Changing an antibody Fv, one mutant at a time, against a bacterial carrier domain-containing protein

The target is a carrier domain-containing protein from bacteria: MHDQLLALITGVVEELNERRSEKIPTEDLPGVVLYGDAGVFDSMHLVNFLALVEEALEDEFDVEISLTSEKAVSRRVSPFSSVRRLIDFIDEEMRLAAAS

The starting binder is an antibody Fv, with heavy chain (H:) and light chain (L:) each numbered sequentially: VH: QVQLVQSGAEVKKPGSSVKVSCKSSGGDFKYFLFSWVRQAPGQGLDWMGGILVRRGYTAYAQKFQGRVTISADIFSNTAYMELNSLTSEDTAVYFCARLGTLDKDDNSEVWGQGTTVTVSS VL: QSALTQPPAVSGTPGQRVTISCSGSDSIFNTNGINWYQQFPGTAPKLLIYSSDNRQSVVPDRFSGSKSGTSASLAISGLQSEDEAEYYCAAIGIIPTPNVFGGGTQLTVL

This is the structural model for those sequences.
Amino acid sequence: MHDQLLALITGVVEELNERRSEKIPTEDLPGVVLYGDAGVFDSMHLVNFLALVEEALEDEFDVEISLTSEKAVSRRVSPFSSVRRLIDFIDEEMRLAAAS
Amino acid sequence: QVQLVQSGAEVKKPGSSVKVSCKSSGGDFKYFLFSWVRQAPGQGLDWMGGILVRRGYTAYAQKFQGRVTISADIFSNTAYMELNSLTSEDTAVYFCARLGTLDKDDNSEVWGQGTTVTVSS
Amino acid sequence: QSALTQPPAVSGTPGQRVTISCSGSDSIFNTNGINWYQQFPGTAPKLLIYSSDNRQSVVPDRFSGSKSGTSASLAISGLQSEDEAEYYCAAIGIIPTPNVFGGGTQLTVL
Repeated sequence: MHDQLLALITGVVEELNERRSEKIPTEDLPGVVLYGDAGVFDSMHLVNFLALVEEALEDEFDVEISLTSEKAVSRRVSPFSSVRRLIDFIDEEMRLAAAS
Repeated sequence: QVQLVQSGAEVKKPGSSVKVSCKSSGGDFKYFLFSWVRQAPGQGLDWMGGILVRRGYTAYAQKFQGRVTISADIFSNTAYMELNSLTSEDTAVYFCARLGTLDKDDNSEVWGQGTTVTVSS
Repeated sequence: QSALTQPPAVSGTPGQRVTISCSGSDSIFNTNGINWYQQFPGTAPKLLIYSSDNRQSVVPDRFSGSKSGTSASLAISGLQSEDEAEYYCAAIGIIPTPNVFGGGTQLTVL
């Protein structure tokens, strides 16, 4: 699942990089910090990125996961501290949705 | 060129509602976030709420929760703010602001001209 | 009472450097970018600084922003008479977390 989610997020980043003047680095994408002091996004650009990831998840996996929910934003270790953390959060949410 | 045009001034009675529009031109409407900010005479800026157009996600300031509804119409490129149960304390200039969501280093934040709403009996 | 605290007024003379502070809770400053706005009477606000220290492209480089701990600052160097305005900090949330403005600071140029 992690490889599929990384490929999905890579596609979103590549789509954004077609439109952005400041490119998001893709060479070590799992290590990229999304939000915070060293993050590639401020809050508004993060929300747009997360919306694109949500759409891609719906398209590819037919799942509805909110990445801006209270569950996501209230975690002690932010899922936005890196792409790897975001993938871990999504994988966990997809497993929980499948079990219910 | 004017990128945001708000609806005209309104005079309202207490207990009524007002719906202010903010028509956007230029750029791709789905890539915008709209904020609504008001300013009472002689007072500071008071953030009311906002909407991410692409997903229709909203946020509201606690002060306005339950009285304000913010929406966007992709067919008319227009954002709306509706405020219910008006009192004289709602007399203010109401601004919309449009924020780009693609590139953080650009001049993507645009403000409307403001809409004066006067609530008097 | 705003969740962001600004001094209600600051003053300076032409050529000076002035600083306007903005303070808030750990939760605001850990999760939110800080914007700075300038407003002249009768006009809409203008964005000066976004994400705490990024200057809008048309804004002179004598305006700068910084953030440390639970405080943010707007600095204006080489103060000019046209800098006399109201200045607001704002914390920018991740939807559905709301944004919030500070109470504003009137800058007077003496």

Everything said here about structure and binding comes from computational prediction, not from measurement.

1. The first mutant combined two mutations in CDR-H2, H:Leu52 to Trp and H:Arg55 to His. In the starting design, H:Leu52 sat against the target's Val47, while H:Arg55 lay on Ala51 and Glu55 and formed salt bridges with Glu54 and Glu58. For this pair, the model expected binding to fall sharply, and the starting design stayed the incumbent. No trustworthy placement emerged, so the new contacts can't be read. Histidine carries a full positive charge less reliably than arginine, which may have hurt beside so many glutamates.

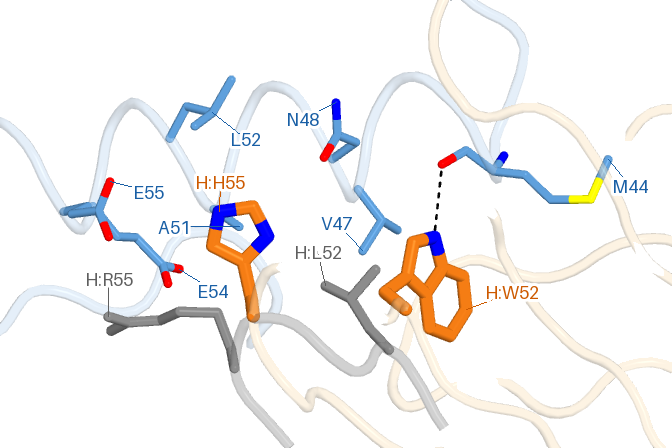
H:Leu52 to Trp and H:Arg55 to His, with target residues including Val47, Ala51, Glu54 and Glu55; old side chains are gray, new ones orange and the target's blue. The close-ups each come from a single predicted structure, whose polar contacts are dashed; the description keeps to bonds found in a majority of the models.

2. Next came H:Tyr57 to Asp in CDR-H2 and L:Ser51 to Ala in CDR-L2. H:Tyr57 had rested on the target's Glu54 and hydrogen-bonded to it; L:Ser51 had only grazed Asp42. Against the target, this variant was predicted to perform far worse than the incumbent, which was kept. Again the model gave no reliable view of the new contacts. An aspartate facing Glu54 would probably be repelled, like charge against like.

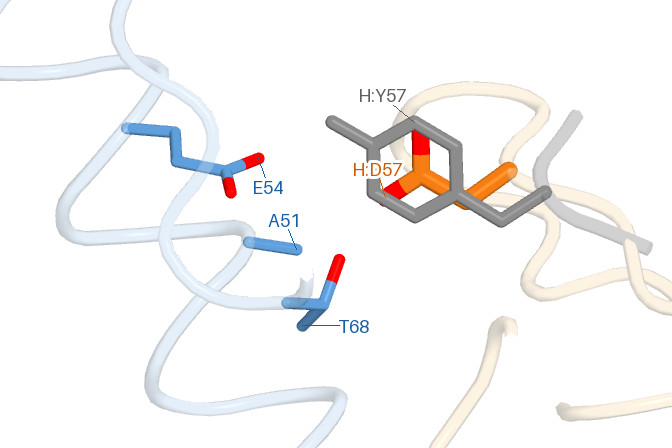
H:Tyr57 to Asp, with the target's Ala51, Glu54 and Thr68.

3. The third mutant paired H:Thr101 to Val in CDR-H3 with L:Gly33 to Glu in CDR-L1. H:Thr101 had touched the target's Asn48 and hydrogen-bonded to it, and L:Gly33 had brushed Tyr35. The pair deserved attention because it was predicted to improve binding, and it became the new incumbent. H:Val101 gave up the hydrogen bond but reached Met44 as well as Asn48. L:Glu33 lay against Asp42 and Ser43 and hydrogen-bonded to Ser43's side chain and backbone. H:Asp28 also gained a salt bridge with Arg19. The added polar and nonpolar contacts probably helped, though the two mutations can't be separated.

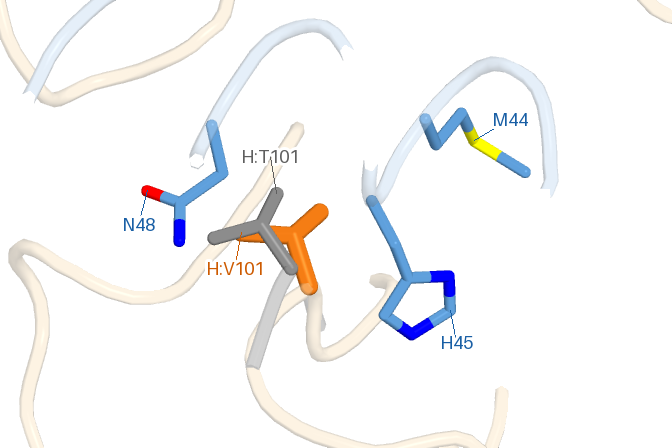
H:Thr101 to Val, with the target's Met44, His45 and Asn48.

4. H:Tyr31 to Trp in CDR-H1 was then joined with H:Asp103 to Ser in CDR-H3. H:Tyr31 had covered the target's Arg19. H:Asp103 had touched Arg20 and hydrogen-bonded to Ser21 and to the backbone of Glu22, whose negative charge sat close by. Adding both was expected to make binding neither tighter nor weaker, so the incumbent stayed. H:Trp31 spread over Leu16, Arg19, Asn48 and Leu52, but the H:Asp28 salt bridge disappeared and H:Ser103 kept only its contact with Arg20 and a backbone hydrogen bond to His45. Gains and losses may simply have offset each other.

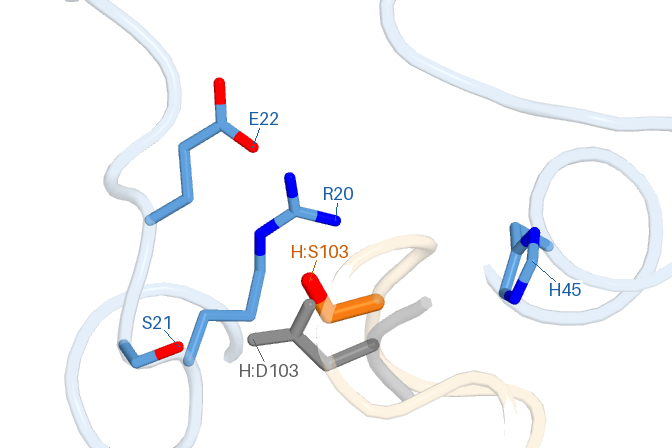
H:Asp103 to Ser, with the target's Arg20, Ser21, Glu22 and His45.

5. Three mutations followed: H:Asp28 to Ser in CDR-H1, H:Leu102 to Lys in CDR-H3 and L:Pro96 to Val in CDR-L3. H:Asp28 had paired with the target's Arg19. H:Leu102 had lain on Arg19 and Arg20, with a backbone hydrogen bond to Arg20, and L:Pro96 had just met Thr68. For this trio, the model expected binding to fall sharply, and nothing was carried forward. The new placement could not be trusted. Putting a lysine near two arginines is a likely problem, since all three are positively charged.

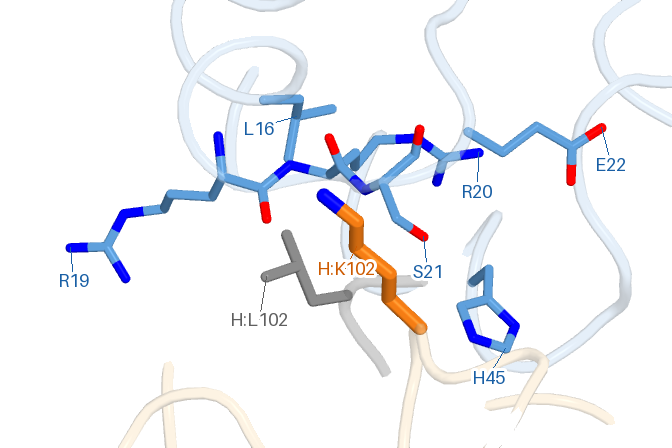
H:Leu102 to Lys, laid onto the earlier design's pose, with target residues including Arg19, Arg20 and Glu22.

6. H:Tyr31 to Phe in CDR-H1 was tried with H:Gly100 to Ser in CDR-H3. H:Tyr31 had covered the target's Arg19, and H:Gly100 had made slight contact with His45. Against the target, the variant was predicted to perform worse than the incumbent, which remained in place. H:Phe31 still covered Arg19 and H:Ser100 still only grazed His45, while the salt bridge from H:Asp28 to Arg19 was lost. That loss doesn't settle the matter, because the evenly ranked H:Trp31 mutant lacked the same bridge.

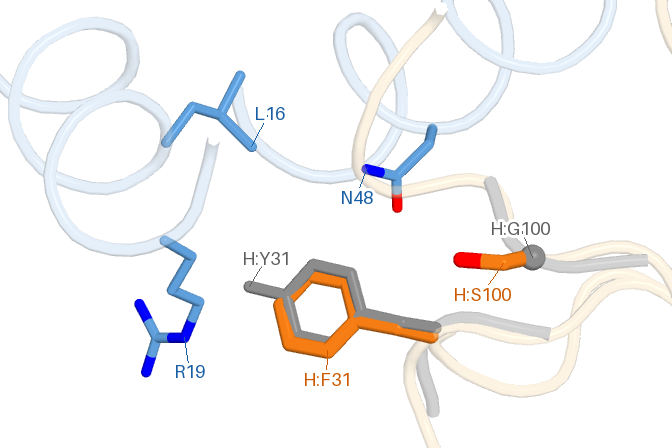
H:Tyr31 to Phe and H:Gly100 to Ser, with the target's Leu16, Arg19 and Asn48.

7. The next mutant carried H:Asp28 to Met in CDR-H1 and H:Asp105 to Glu in CDR-H3. H:Asp28 had formed its salt bridge with the target's Arg19, and H:Asp105 had hydrogen-bonded to Ser21 near the like-charged Glu22. The pair was of interest because it was predicted to impair binding, and the incumbent held its place. H:Met28 and H:Glu105 were left with only slight contact to Arg19 and Ser21. Methionine has no charge to offer Arg19, which probably contributed.

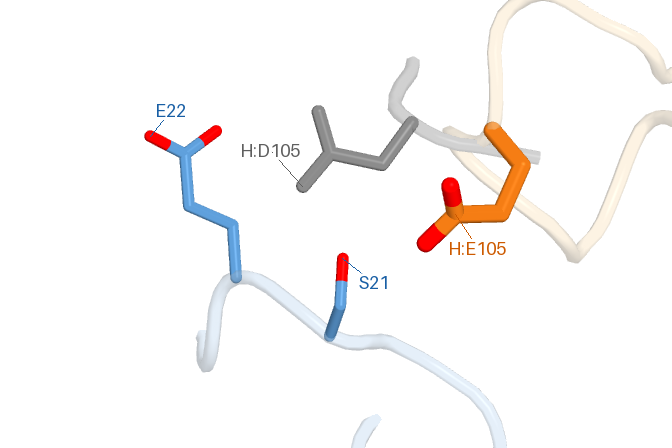
H:Asp105 to Glu, with the target's Ser21 and Glu22.

8. Three CDR-H2 mutations came together: H:Leu52 to Ile, H:Arg55 to His and H:Tyr57 to Arg. H:Leu52 had touched the target's Val47 and Asn48, H:Arg55 had bridged to Glu54 and Glu58, and H:Tyr57 had hydrogen-bonded to Glu54. Adding all three was expected to make binding weaker, so none was kept. H:Ile52 reached only Val47. H:His55 hydrogen-bonded to Asn48 and Glu55, and H:Arg57 formed a new salt bridge with Glu54. That one bridge probably didn't replace the two lost from H:Arg55.

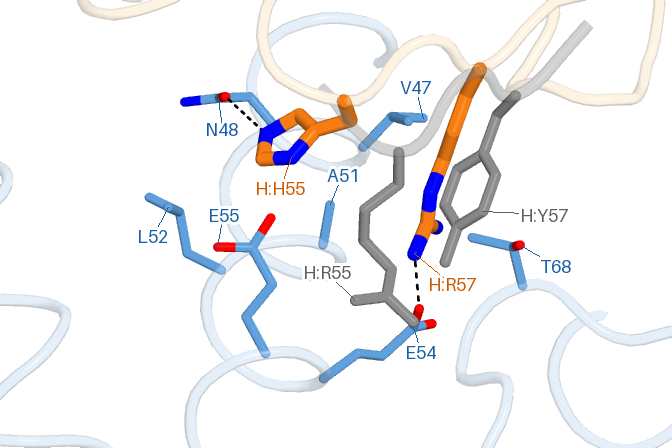
H:Arg55 to His and H:Tyr57 to Arg, with target residues including Asn48, Ala51, Glu54 and Glu55.

9. H:Leu52 to Ile returned, this time with H:Tyr57 to Leu. The incumbent's H:Leu52 touched the target's Val47 and Asn48, and its H:Tyr57 touched and hydrogen-bonded to Glu54. For this pair, the model expected binding to fall sharply, and the incumbent survived. No dependable contacts could be read. Leucine's side chain can't hydrogen-bond to Glu54, a plausible part of the cost.

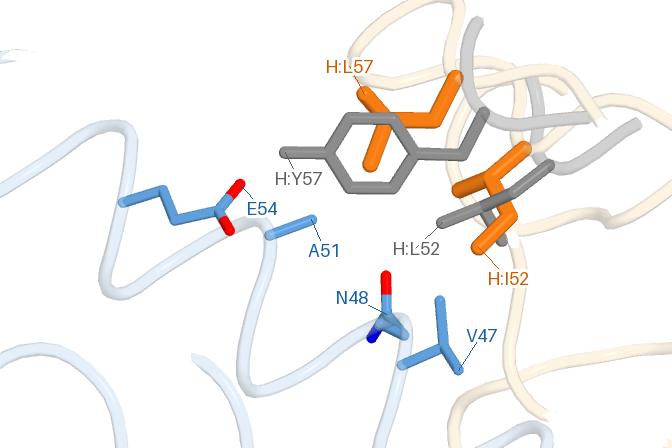
H:Leu52 to Ile and H:Tyr57 to Leu, with the target's Val47, Asn48, Ala51 and Glu54.

10. In CDR-H3, H:Val101 to Glu was combined with H:Leu102 to Pro. H:Val101 had sat on the target's Met44 and Asn48; H:Leu102 had lain on Arg19 and Arg20 and made a backbone hydrogen bond to Arg20. Against the target, the variant was predicted to perform on par with the incumbent, which was retained. H:Glu101 kept only a backbone hydrogen bond to His45, and H:Pro102 touched Arg19 alone. New backbone hydrogen bonds from H:Tyr31 and H:Gly100 to Asn48 may have made up for these and other losses, including the H:Asp28 salt bridge.

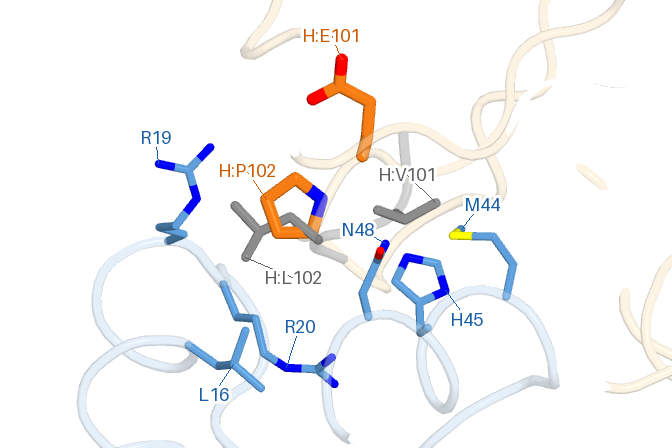
H:Val101 to Glu and H:Leu102 to Pro, with target residues including Arg19, Arg20, Met44 and Asn48.

11. This mutant joined H:Tyr31 to Asn in CDR-H1 with H:Leu52 to Ile and H:Arg55 to Tyr in CDR-H2. H:Tyr31 had covered the target's Arg19, H:Leu52 had touched Val47 and Asn48, and H:Arg55 had bridged to Glu54 and Glu58. The trio is instructive because it was predicted to impair binding severely, and the incumbent stayed. The model offered no reliable new contacts. Tyrosine lacks arginine's positive charge, so the pairing with those glutamates was probably forfeited.

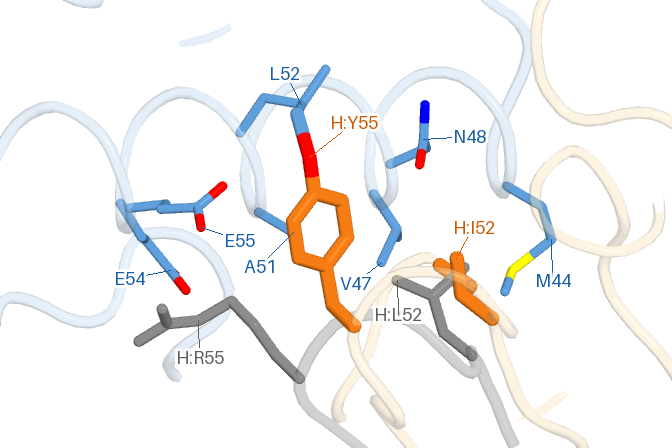
H:Leu52 to Ile and H:Arg55 to Tyr, with target residues including Val47, Ala51, Glu54 and Glu55.

12. H:Leu33 to Ile in CDR-H1 was paired with H:Gly100 to Asp in CDR-H3. H:Leu33 had rested on the target's Met44, and H:Gly100 had only grazed His45. Adding both was expected to make binding much tighter, and the pair became the new incumbent. Yet H:Ile33 still rested on Met44 and H:Asp100 still only grazed His45. H:Val101 newly reached His45, while L:Ile95 lost Val47. These contacts don't explain so large a gain, nor which mutation mattered.

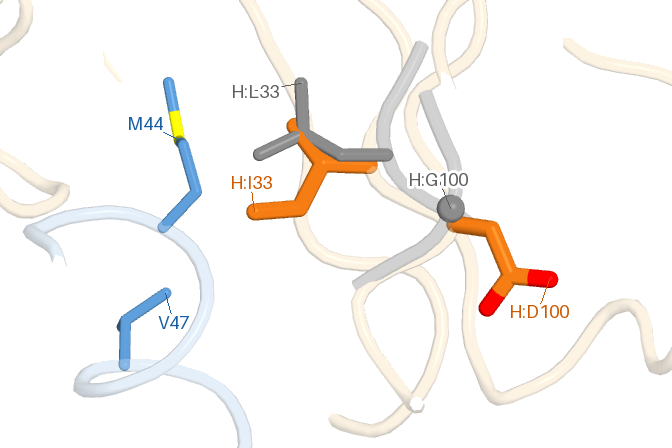
H:Leu33 to Ile and H:Gly100 to Asp, with the target's Met44 and Val47.

13. H:Leu52 to Phe in CDR-H2 came with H:Lys104 to Ser in CDR-H3. H:Leu52 had touched the target's Val47 and Asn48, and H:Lys104 had lain against Asp42. For this pair, the model expected binding to fall, and the incumbent was kept. H:Phe52 held the same two neighbors, and H:Ser104 slightly touched Arg19 and His45. However, the binder shifted, and both H:Asp28 and H:Tyr31 lost Arg19. Phenylalanine's extra bulk may have played a part, though H:Ser104 can't be ruled out.

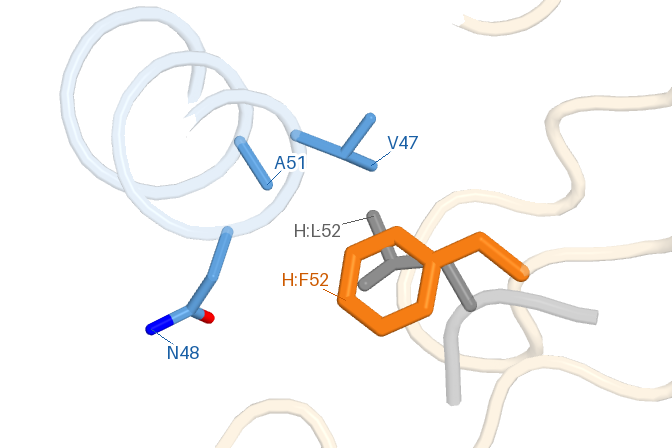
H:Leu52 to Phe, with the target's Val47, Asn48 and Ala51.

14. Three CDR-H3 mutations were combined: H:Leu99 to Thr, H:Leu102 to Gly and H:Lys104 to Ser. H:Leu99 had sat on the target's Met44, H:Leu102 had covered Arg19 and Arg20, and H:Lys104 had lain against Asp42. Against the target, the variant was predicted to perform better than the incumbent and replaced it. H:Thr99 kept Met44, and H:Gly102 made only slight contacts. H:Ser104 hydrogen-bonded to Ser21 and to the backbones of Ser21 and Glu22. Elsewhere, H:Asp100 gained a salt bridge with Arg19, and H:Tyr31 a hydrogen bond to Glu15. This richer polar network probably helped, but no single mutation can claim it.

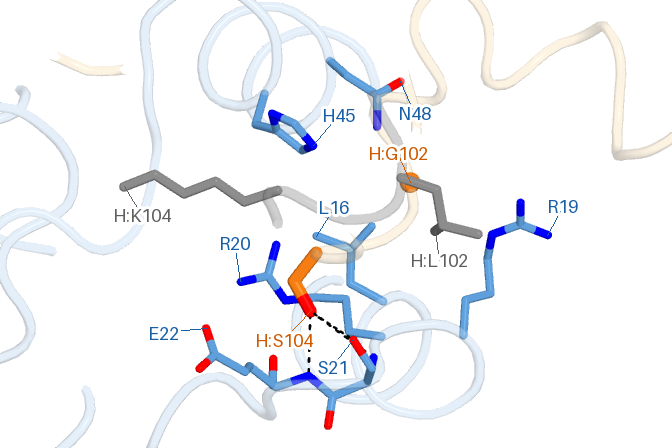
H:Leu102 to Gly and H:Lys104 to Ser, with target residues including Arg19, Arg20, Ser21 and Glu22.

15. The last mutant held H:Leu52 to Ser in CDR-H2 and L:Gly93 to His in CDR-L3. H:Leu52 had touched the target's Val47 and Asn48, and L:Gly93 had grazed Ser43. The pair merits attention because it was predicted to impair binding, and the incumbent stood. H:Ser52 scarcely met Val47, and L:His93 still only grazed Ser43. Serine is smaller and more polar than leucine, which probably suits Val47 poorly.

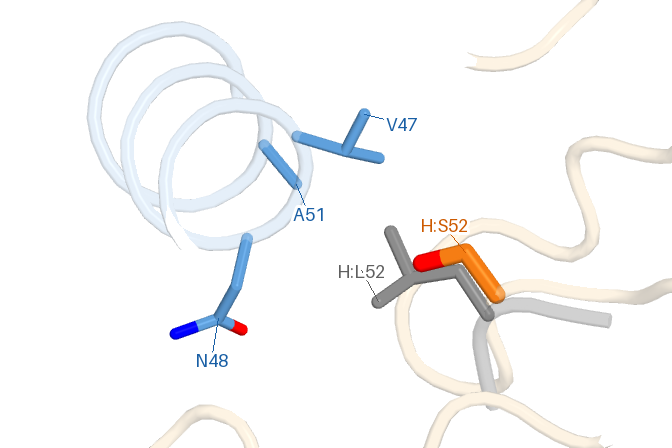
H:Leu52 to Ser, with the target's Val47, Asn48 and Ala51.

The overall best was therefore the mutant from paragraph 14, carrying the mutations kept in paragraphs 3 and 12 as well. It was predicted to bind far better than the starting design: VH: QVQLVQSGAEVKKPGSSVKVSCKSSGGDFKYFIFSWVRQAPGQGLDWMGGILVRRGYTAYAQKFQGRVTISADIFSNTAYMELNSLTSEDTAVYFCARTDVGDSDDNSEVWGQGTTVTVSS VL: QSALTQPPAVSGTPGQRVTISCSGSDSIFNTNEINWYQQFPGTAPKLLIYSSDNRQSVVPDRFSGSKSGTSASLAISGLQSEDEAEYYCAAIGIIPTPNVFGGGTQLTVL

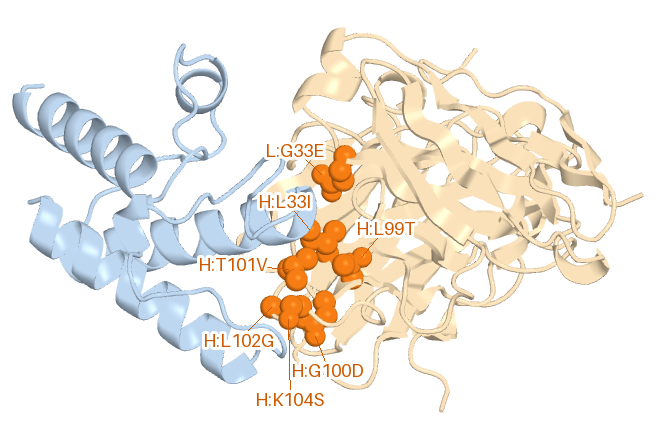
The whole final complex, with the target in pale blue, the binder in pale orange and the side chains that differ from the start as orange spheres.

What does this target want from a binder? The predictions favor a positive charge facing its glutamates: H:Arg55 meets Glu54 and Glu58, H:Arg54 meets Glu55, and every mutant that replaced H:Arg55 ranked lower. They favor tyrosine at H:57, beside Glu54, where Asp, Leu and Arg all came with losses. At H:52, next to Val47 and Asn48, leucine outlasted Trp, Ile, Phe and Ser. None of these replacements was tested alone, so the blame remains shared.

Around Arg19, the predictions favor acidic side chains at H:28 and H:100 and an aromatic one at H:31, where Trp ranked level, Phe came with a loss and Asn with a large one. Added positive charge at H:102 looks best avoided, while glycine there was compatible with the best design. Near Ser21 and Glu22, a small polar serine at H:104 appears useful, though it also featured in one weaker mutant. Met44 is met by modest side chains, H:Ile33, H:Thr99, H:Val101 and L:Ile92, while L:Glu33 hydrogen-bonds to Ser43. Position H:101 seems more tolerant, since glutamate there, alongside H:Pro102, ranked level.